A histidine on a short helical stretch, beside a strand rich in valine, is the most distinctive residue of the site studied here on HypA, the hydrogenase nickel incorporation protein from Actinomycetota. The binder was a nanobody (VHH) of 113 residues. Every complex described was a prediction, and every effect on binding was computed from its interface rather than measured.

Target sequence: MHEAHTASDLVRTAGVVALDEGAERVVSLTVRVGSLSHIDPESLRHQIEWHAKGTVVEGARVEVETGPPFSVDEPDRHASEVVLVSVDVGS

Starting nanobody: QVQLVESGGGLVQPGRSLRLSCAASGYNTRYFYMAWYRQAPGKQRELVASIEVNGRTNYADSVKGRFTISRDNGKNTVYLQMNSLKPEDTAVYYCNVGLGDYWGQGTQVTVSS

A model of the two together, with the target as the first chain:
Amino acid sequence: MHEAHTASDLVRTAGVVALDEGAERVVSLTVRVGSLSHIDPESLRHQIEWHAKGTVVEGARVEVETGPPFSVDEPDRHASEVVLVSVDVGS
Amino acid sequence: QVQLVESGGGLVQPGRSLRLSCAASGYNTRYFYMAWYRQAPGKQRELVASIEVNGRTNYADSVKGRFTISRDNGKNTVYLQMNSLKPEDTAVYYCNVGLGDYWGQGTQVTVSS
Repeated sequence: MHEAHTASDLVRTAGVVALDEGAERVVSLTVRVGSLSHIDPESLRHQIEWHAKGTVVEGARVEVETGPPFSVDEPDRHASEVVLVSVDVGS
Repeated sequence: QVQLVESGGGLVQPGRSLRLSCAASGYNTRYFYMAWYRQAPGKQRELVASIEVNGRTNYADSVKGRFTISRDNGKNTVYLQMNSLKPEDTAVYYCNVGLGDYWGQGTQVTVSS
């Protein structure tokens, strides 16, 4: 499991959103890291910033959230995933 | 503040179709993970379909092949096309945006002879 691959995919996805909407840049993105994903949120944030260089995502505010703690009664269906929650674009 | 506007519910006969819609109002600059859930009386709320920011979709097994989630490009409006409706699809359908951050008020779907 590599934060670099996940970060590259997240940056590409956010960039496509901006370009498809005719925006000039990504202002911010919010990512949720499932509690069982084995992905370090801080490492993921650094990798996103690294892969954003030279793209419309460069300089975007990166918010990385941790998903809910696992519970046998109400399991998080994204517990082992990294999910792009939202993207905010601008000029 | 994100506000959700749901529409499209109603009473229909088995085998008919409905299309639900949900718009996240206020902004053209934010793009979200969006989903439909449903809750029948006495049952737990369950995921029906989701669409990720990248367009990847997921479906509950009970609706695969009958329901289709989609989204308008450039808008935070999500749709649920519900074909071949069955009585067991009867429930209140809820829009969810941002992985649980925002919920709609729900729209009733009733499938009855």

Residues are numbered sequentially along each chain, without an antibody numbering scheme. Each design was made from, and compared with, the best one so far, termed the incumbent.

The first swap was Tyr33Thr in CDR1. The tyrosine had hydrogen-bonded to the target's His78, rested against His78, Val83 and Val85, and paired its backbone with that of Val85. As a result of the swap, much of the predicted affinity was lost. The complex could not be modelled with confidence. A short, polar side chain branched at its β-carbon was probably a poor cover for the valines of this strand.

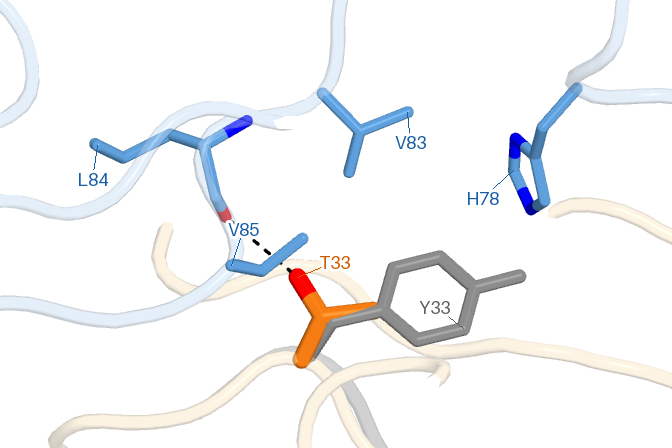
Tyr33Thr beside the target's His78, Val83 and Val85, with the old side chain in gray, the new one in orange and target residues in blue. Dashes in these pictures mark polar contacts in a single prediction; the discussion ignores those that don't recur across predictions.

Thr29Ile altered a CDR1 residue that hydrogen-bonded to the target's Asp88 and met Val89 through both packing and a backbone hydrogen bond. This swap badly hurt predicted binding, and no reliable pose emerged. Isoleucine keeps threonine's branching but lacks its hydroxyl, which suggested that the aspartate needed a polar partner.

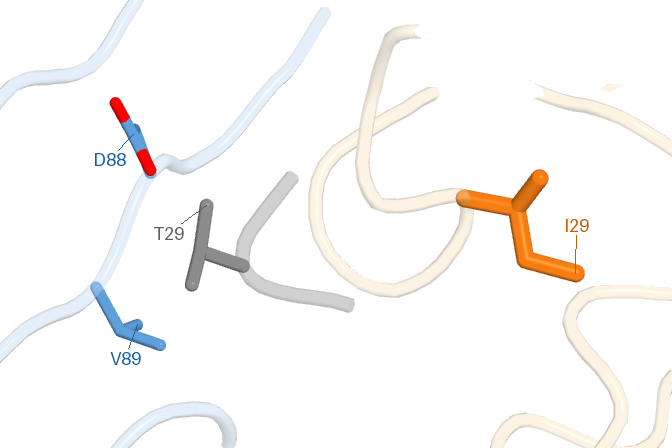
Thr29Ile, overlaid on the earlier pose, with the target's Asp88 and Val89.

Tyr31Lys, also in CDR1, replaced a ring that lay against the target's helical Val17 and Glu21 and hydrogen-bonded to the latter, while its backbone paired with Val87. For this binder, the swap helped predicted binding, and the design became the incumbent. Lysine kept the packing and the backbone bond and formed a salt bridge with Glu21. It probably suited the spot because its aliphatic stem could lie on the valine while its charged tip reached the glutamate.

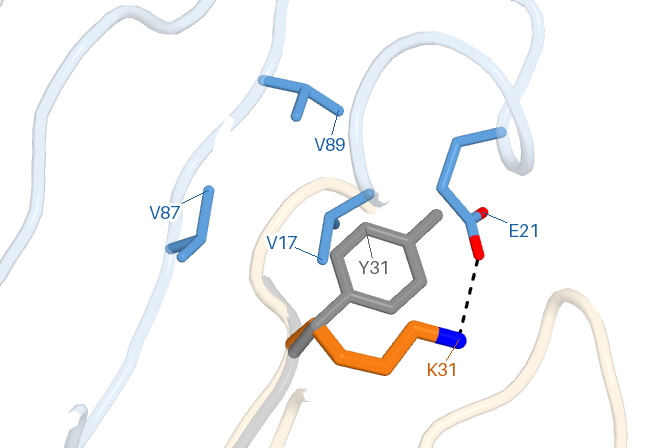
Tyr31Lys with the target's Val17, Glu21 and Val87.

Gly98Lys and Leu99Ile were made together in CDR3. The glycine had only grazed the target's Arg32 and Val85, whereas the leucine lay against Arg32, His78, Val83 and Val85 and made a backbone hydrogen bond to Arg32. The pair seemed to diminish predicted affinity sharply, leaving no trustworthy pose. A lysine crowded next to an arginine, or altered branching at position 99, could each have been responsible.

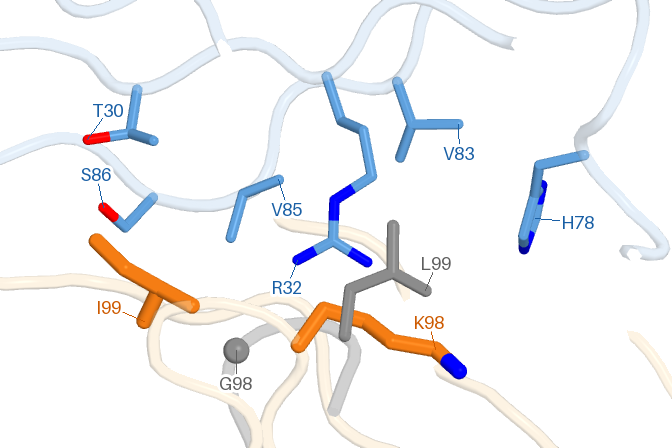
Gly98Lys and Leu99Ile, overlaid on the earlier pose, with the target's Arg32, His78, Val83 and Val85.

Arg30Ile and Tyr33Leu were combined in CDR1. The arginine had touched the target's Ser86 and formed a salt bridge with Asp88, but also sat near the like-charged Arg61; the tyrosine still lay across His78, Val83 and Val85. The resulting nanobody was predicted to bind more tightly than the incumbent and replaced it, carrying Ile30, Lys31 and Leu33 forward. Ile30 rested on Asp88, and Leu33 kept the packing and backbone bond with Val85. In the binder's framework Tyr37 now reached the target's Phe70, and in CDR2 Ser50 hydrogen-bonded to His78. Relief of charge repulsion and a closer fit around a smaller residue 33 were both plausible, but this design could not apportion the credit.

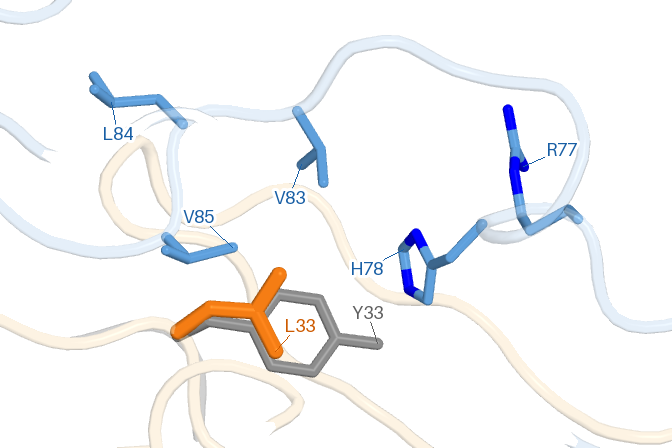
Tyr33Leu with the target's His78, Val83 and Val85.

Phe32Asn in CDR1 was paired with Asn58His in CDR2. The phenylalanine had lain on the target's Ser86, and the asparagine had touched and hydrogen-bonded to Arg77. Predicted binding after these swaps was weaker. His58 reproduced the contacts with Arg77, but Asn32 merely brushed the strand, and the binder's Tyr37 left Phe70. The missing ring was the likelier cause, although the two swaps were not separated.

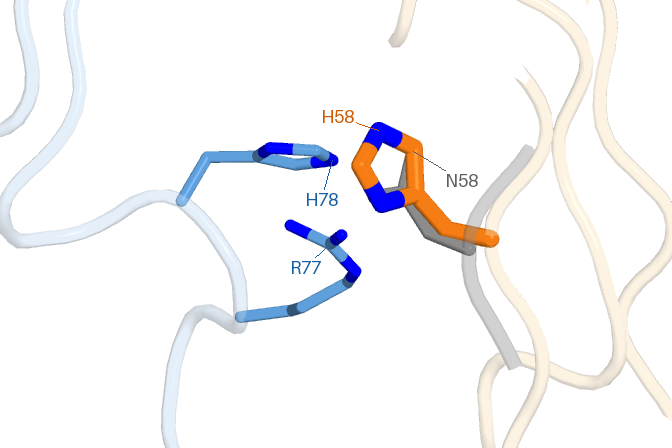
Asn58His with the target's Arg77 and His78.

Phe32Trp enlarged the same ring over the target's Ser86. Predicted affinity was neither appreciably gained nor lost as a result, and the incumbent was retained. Tryptophan lay on Ser86 much as phenylalanine had, so the position apparently had room for a larger aromatic group but offered it nothing further.

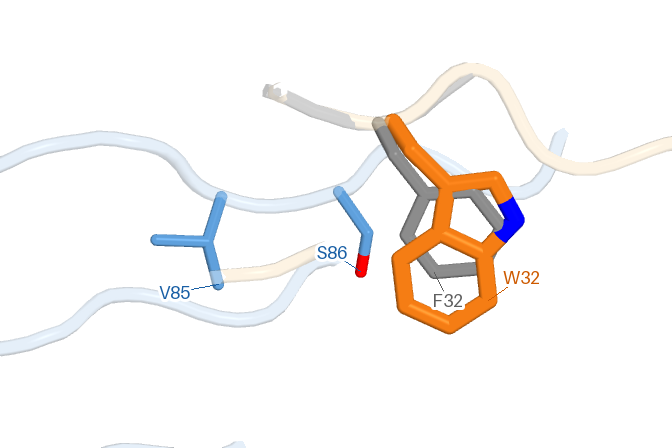
Phe32Trp with the target's Val85 and Ser86.

Thr29Met was tried with the CDR2 swap Arg56Val. The threonine had engaged the target's Asp88, Val89 and now Gly90, while the arginine formed a salt bridge with Glu81 and lay near the like-charged Arg77. Together the swaps hurt predicted binding severely. Neither new residue kept a consistent contact with the target. Polar anchors had been removed in separate loops, and either loss might have sufficed.

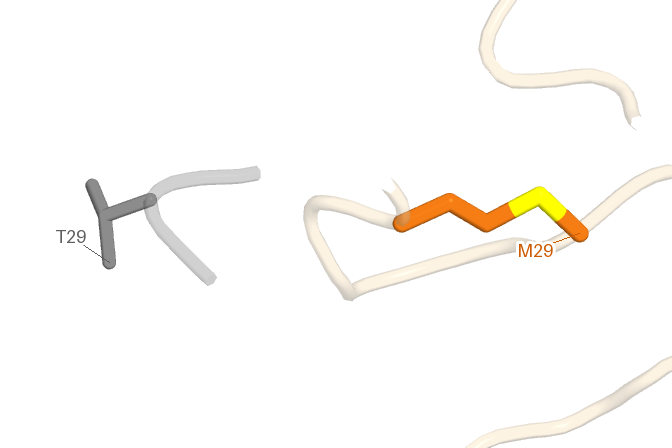
Thr29Met, with the old binder overlaid on the new pose and no target residue near enough to be drawn.

Glu52Asp shortened a CDR2 residue that sat close to the target's like-charged Glu81. For this binder, the swap greatly hindered predicted binding. Asp52 had no stable partner, and the binder's Tyr37, Ser50 and Asn54 lost their contacts with Phe70, His78 and Thr13, respectively. The glutamate's own contacts did not explain so large an effect; it may have helped to shape the loop.

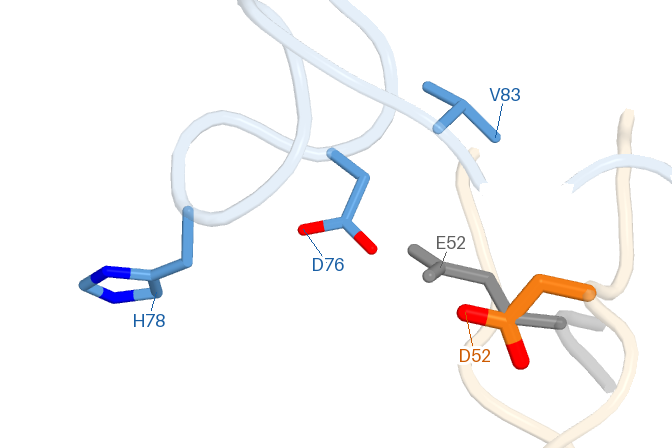
Glu52Asp with the target's Asp76, His78 and Val83.

Ser50Leu replaced the CDR2 serine that hydrogen-bonded to the target's His78. The swap seemed to leave predicted affinity about intact, and the incumbent stayed. Leucine only skimmed Phe70, and the pose shifted, bringing the binder's Leu47 onto Val72 and taking Tyr37 off Phe70. The serine's hydrogen bond was apparently dispensable when other contacts could compensate.

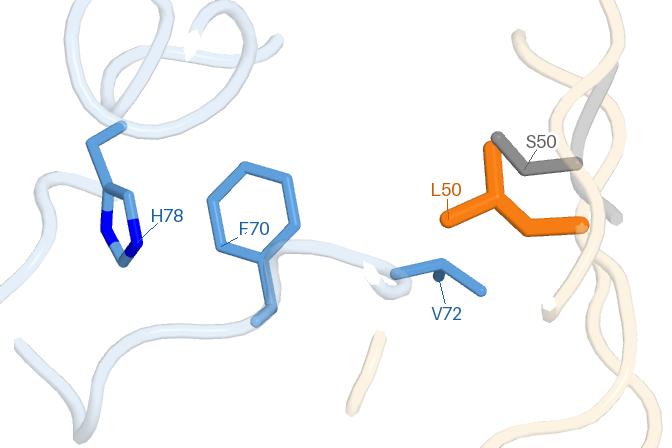
Ser50Leu with the target's Phe70, Val72 and His78.

Leu99Tyr concerned the CDR3 leucine, which in the incumbent lay against the target's Arg32, His78 and Val85 and bonded to Arg32 through its backbone. This nanobody was predicted to be a looser binder than the incumbent. Tyrosine still touched Arg32 and His78 and hydrogen-bonded to the histidine, but it gave up Val85 and the backbone bond. The binder's Tyr37 and Ser50 also lost their partners. A new polar contact probably could not repay the loss of the leucine's fit.

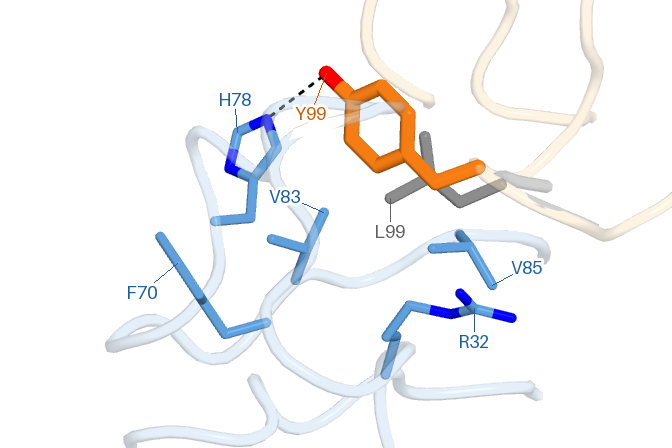
Leu99Tyr with the target's Arg32, His78 and Val85.

Arg56Gly and Gly98Leu came next, changing the arginine paired with the target's Glu81 and the glycine at the fringe of Arg32 and Val85. Predicted binding after the two swaps was far weaker. Gly56 held no lasting contact, while Leu98 made a backbone hydrogen bond to Arg32 in a displaced pose that separated the binder's Tyr37 and Ser50 from Phe70 and His78. The lost salt bridge, the added bulk in CDR3, or both could have been the cause.

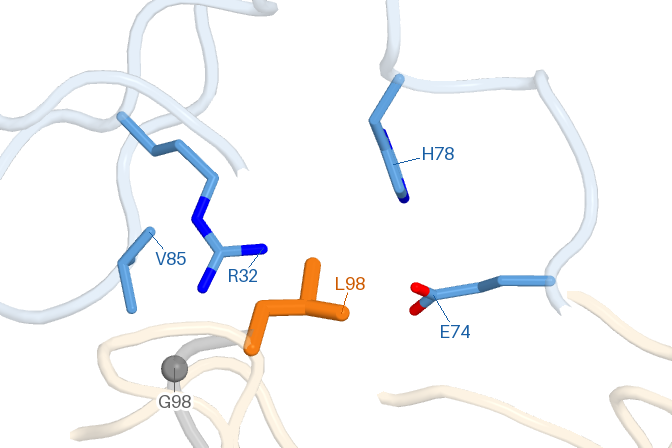
Gly98Leu with the target's Arg32, His78 and Val85.

Leu33Val trimmed the CDR1 residue that rested on, and paired backbones with, the target's Val85. As a result of this swap, predicted affinity was lost. Valine kept both interactions, yet the binder's Tyr37 and Ser50 again disengaged, and new packing elsewhere did not make up the difference. Together with the threonine result, this suggested that short, β-branched side chains filled position 33 less well than leucine.

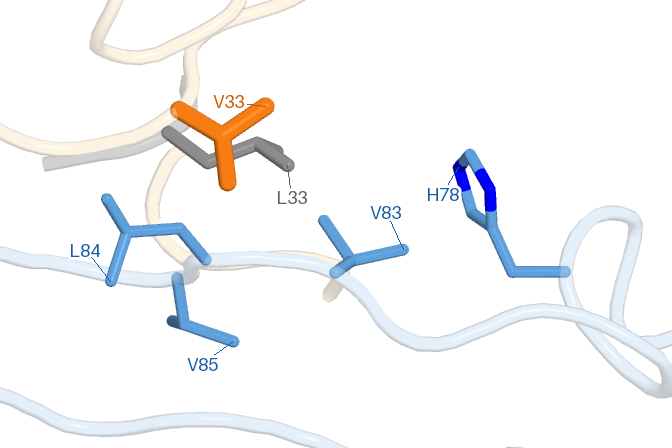
Leu33Val with the target's His78, Val83 and Val85.

Gly98Tyr placed a ring where the glycine had scarcely reached the target's Arg32 and Val85. The swap did great harm to predicted binding. Tyrosine touched both residues and hydrogen-bonded to Arg32, but the pose moved and the contacts with Phe70 and His78 made by the binder's Tyr37 and Ser50 disappeared. Since this swap was made alone, it implicated position 98 directly: CDR3 probably needed either the space or the backbone freedom that glycine allows.

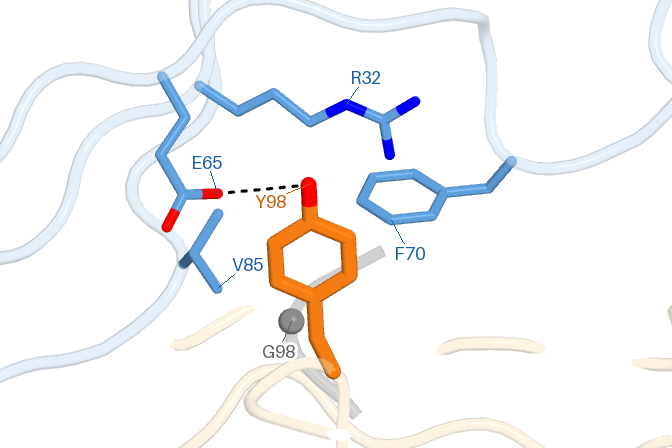
Gly98Tyr with the target's Arg32, Phe70 and Val85.

Thr29Arg and Leu99Arg altered opposite ends of the strand contact, the threonine at the target's Asp88, Val89 and Gly90 and the leucine at Arg32, His78 and Val85. For this binder, the pair strongly hindered predicted binding. Arg29 kept the pairing with Val89 and hydrogen-bonded to the backbones of Glu21, Gly90 and Ser91, but no longer to Asp88. Arg99 retained only Val85. Loss of the aspartate bond and a positive charge brought toward the target's Arg32 were both possible reasons.

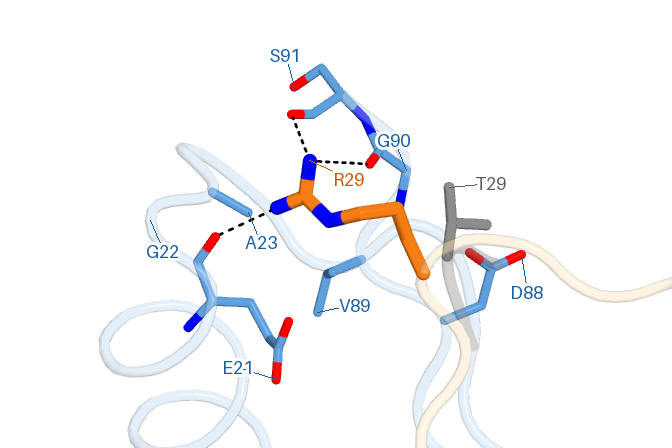
Thr29Arg with the target's Glu21, Asp88, Val89, Gly90 and Ser91.

Ile30Phe was combined with Leu99Ile, replacing the isoleucine on the target's Asp88 and the leucine against Arg32, His78 and Val85. These swaps seemed to diminish predicted affinity greatly, and no dependable complex was obtained. Both designs containing Ile99 had now fared this way, which cast suspicion on its shape, but each had also carried a second swap.

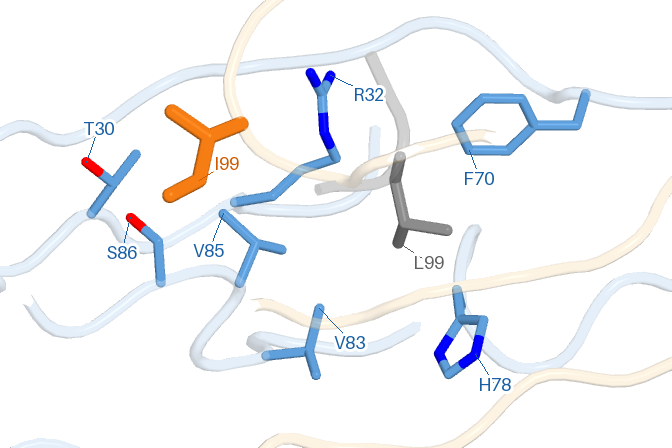
Leu99Ile, overlaid on the earlier pose, with the target's Arg32, His78 and Val85.

Ile30Arg restored the starting residue in place of the isoleucine on the target's Asp88. The resulting nanobody was predicted to bind far more loosely than the incumbent. Rather than returning to Asp88, the arginine formed a salt bridge with the target's Asp20, and the neighbouring Thr29 lost its hydrogen bonds to Asp88 and Val89. This reversion showed that Ile30 mattered in the presence of Leu33, perhaps because a compact, neutral side chain let CDR1 stay aligned with the strand.

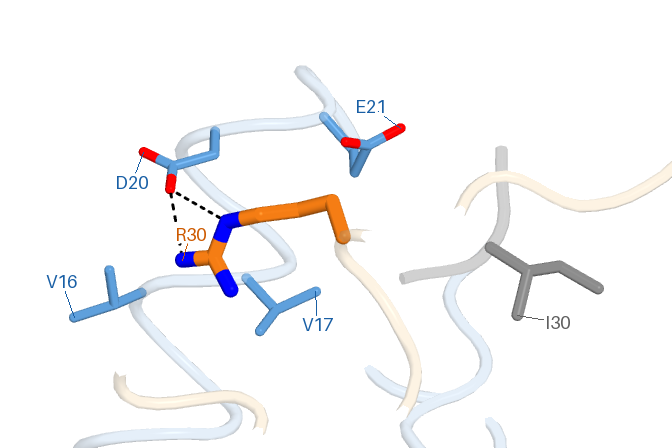
Ile30Arg, with the old binder overlaid on the new pose, near the target's Val17, Asp20 and Glu21.

Ile30Tyr and Val53Leu enlarged both the residue on the target's Asp88 and a CDR2 valine that touched Val17 and Leu84. Predicted binding after these swaps was much weaker, and the pose could not be confidently assigned. Crowding at either position was possible. As with phenylalanine, the aromatic residue at position 30 had not been tested alone.

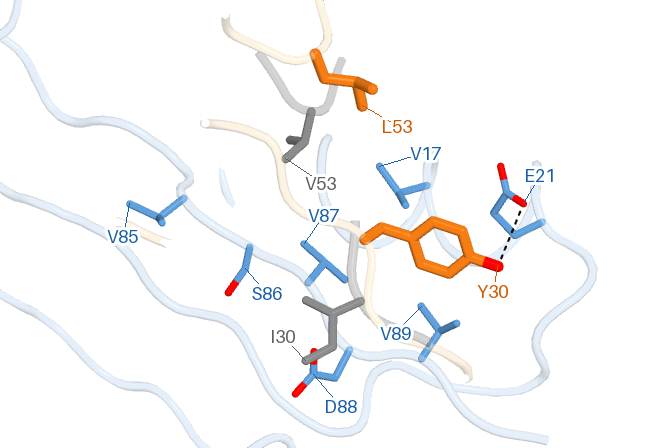
Ile30Tyr and Val53Leu with the target's Val17, Glu21, Ser86 and Asp88.

Phe32Leu exchanged the ring over the target's Ser86 for an aliphatic side chain. As a result, a large part of the predicted affinity was lost, and no convincing pose was found. With tryptophan tolerated and asparagine part of a weaker design, the position appeared to need an aromatic ring, possibly to support CDR1 itself, since the modest contact with Ser86 hardly explained the effect.

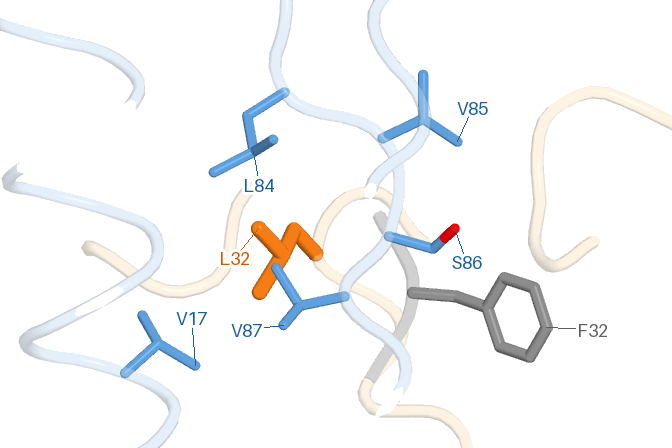
Phe32Leu with the target's Val85, Ser86 and Val87.

The best design overall was therefore the one carrying Arg30Ile, Tyr31Lys and Tyr33Leu. It was predicted to bind far better than the starting nanobody, although its interface was modelled with only moderate confidence.

Final sequence: QVQLVESGGGLVQPGRSLRLSCAASGYNTIKFLMAWYRQAPGKQRELVASIEVNGRTNYADSVKGRFTISRDNGKNTVYLQMNSLKPEDTAVYYCNVGLGDYWGQGTQVTVSS

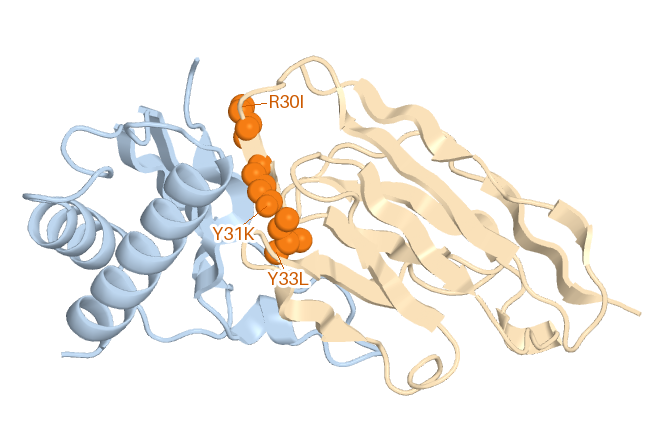
The whole final complex, with the target in pale blue, the binder in pale orange and the side chains that differ from the start as orange spheres.

The predictions favored a binder whose CDR1 ran along the target's strand, with backbone hydrogen bonds from positions 29, 31 and 33 to Val89, Val87 and Val85. They favored threonine at 29 for the target's Asp88, a compact hydrophobic isoleucine at 30, lysine at 31 to span Val17 and Glu21, an aromatic ring at 32 and leucine at 33. In CDR3 they favored glycine at 98, followed by a leucine against the target's Arg32, His78 and Val85. In CDR2, Glu52 was best kept, as was Arg56 opposite the target's Glu81, though the arginine was only ever changed alongside another residue; position 50 was more permissive. The predictions argued against short β-branched residues at 33, arginine at 30, loss of the hydroxyl at 29 or the ring at 32, and added bulk at 98 or 99. New hydrogen bonds and salt bridges did not pay when they came at the expense of the strand pairing or the fit around the target's Phe70 and His78.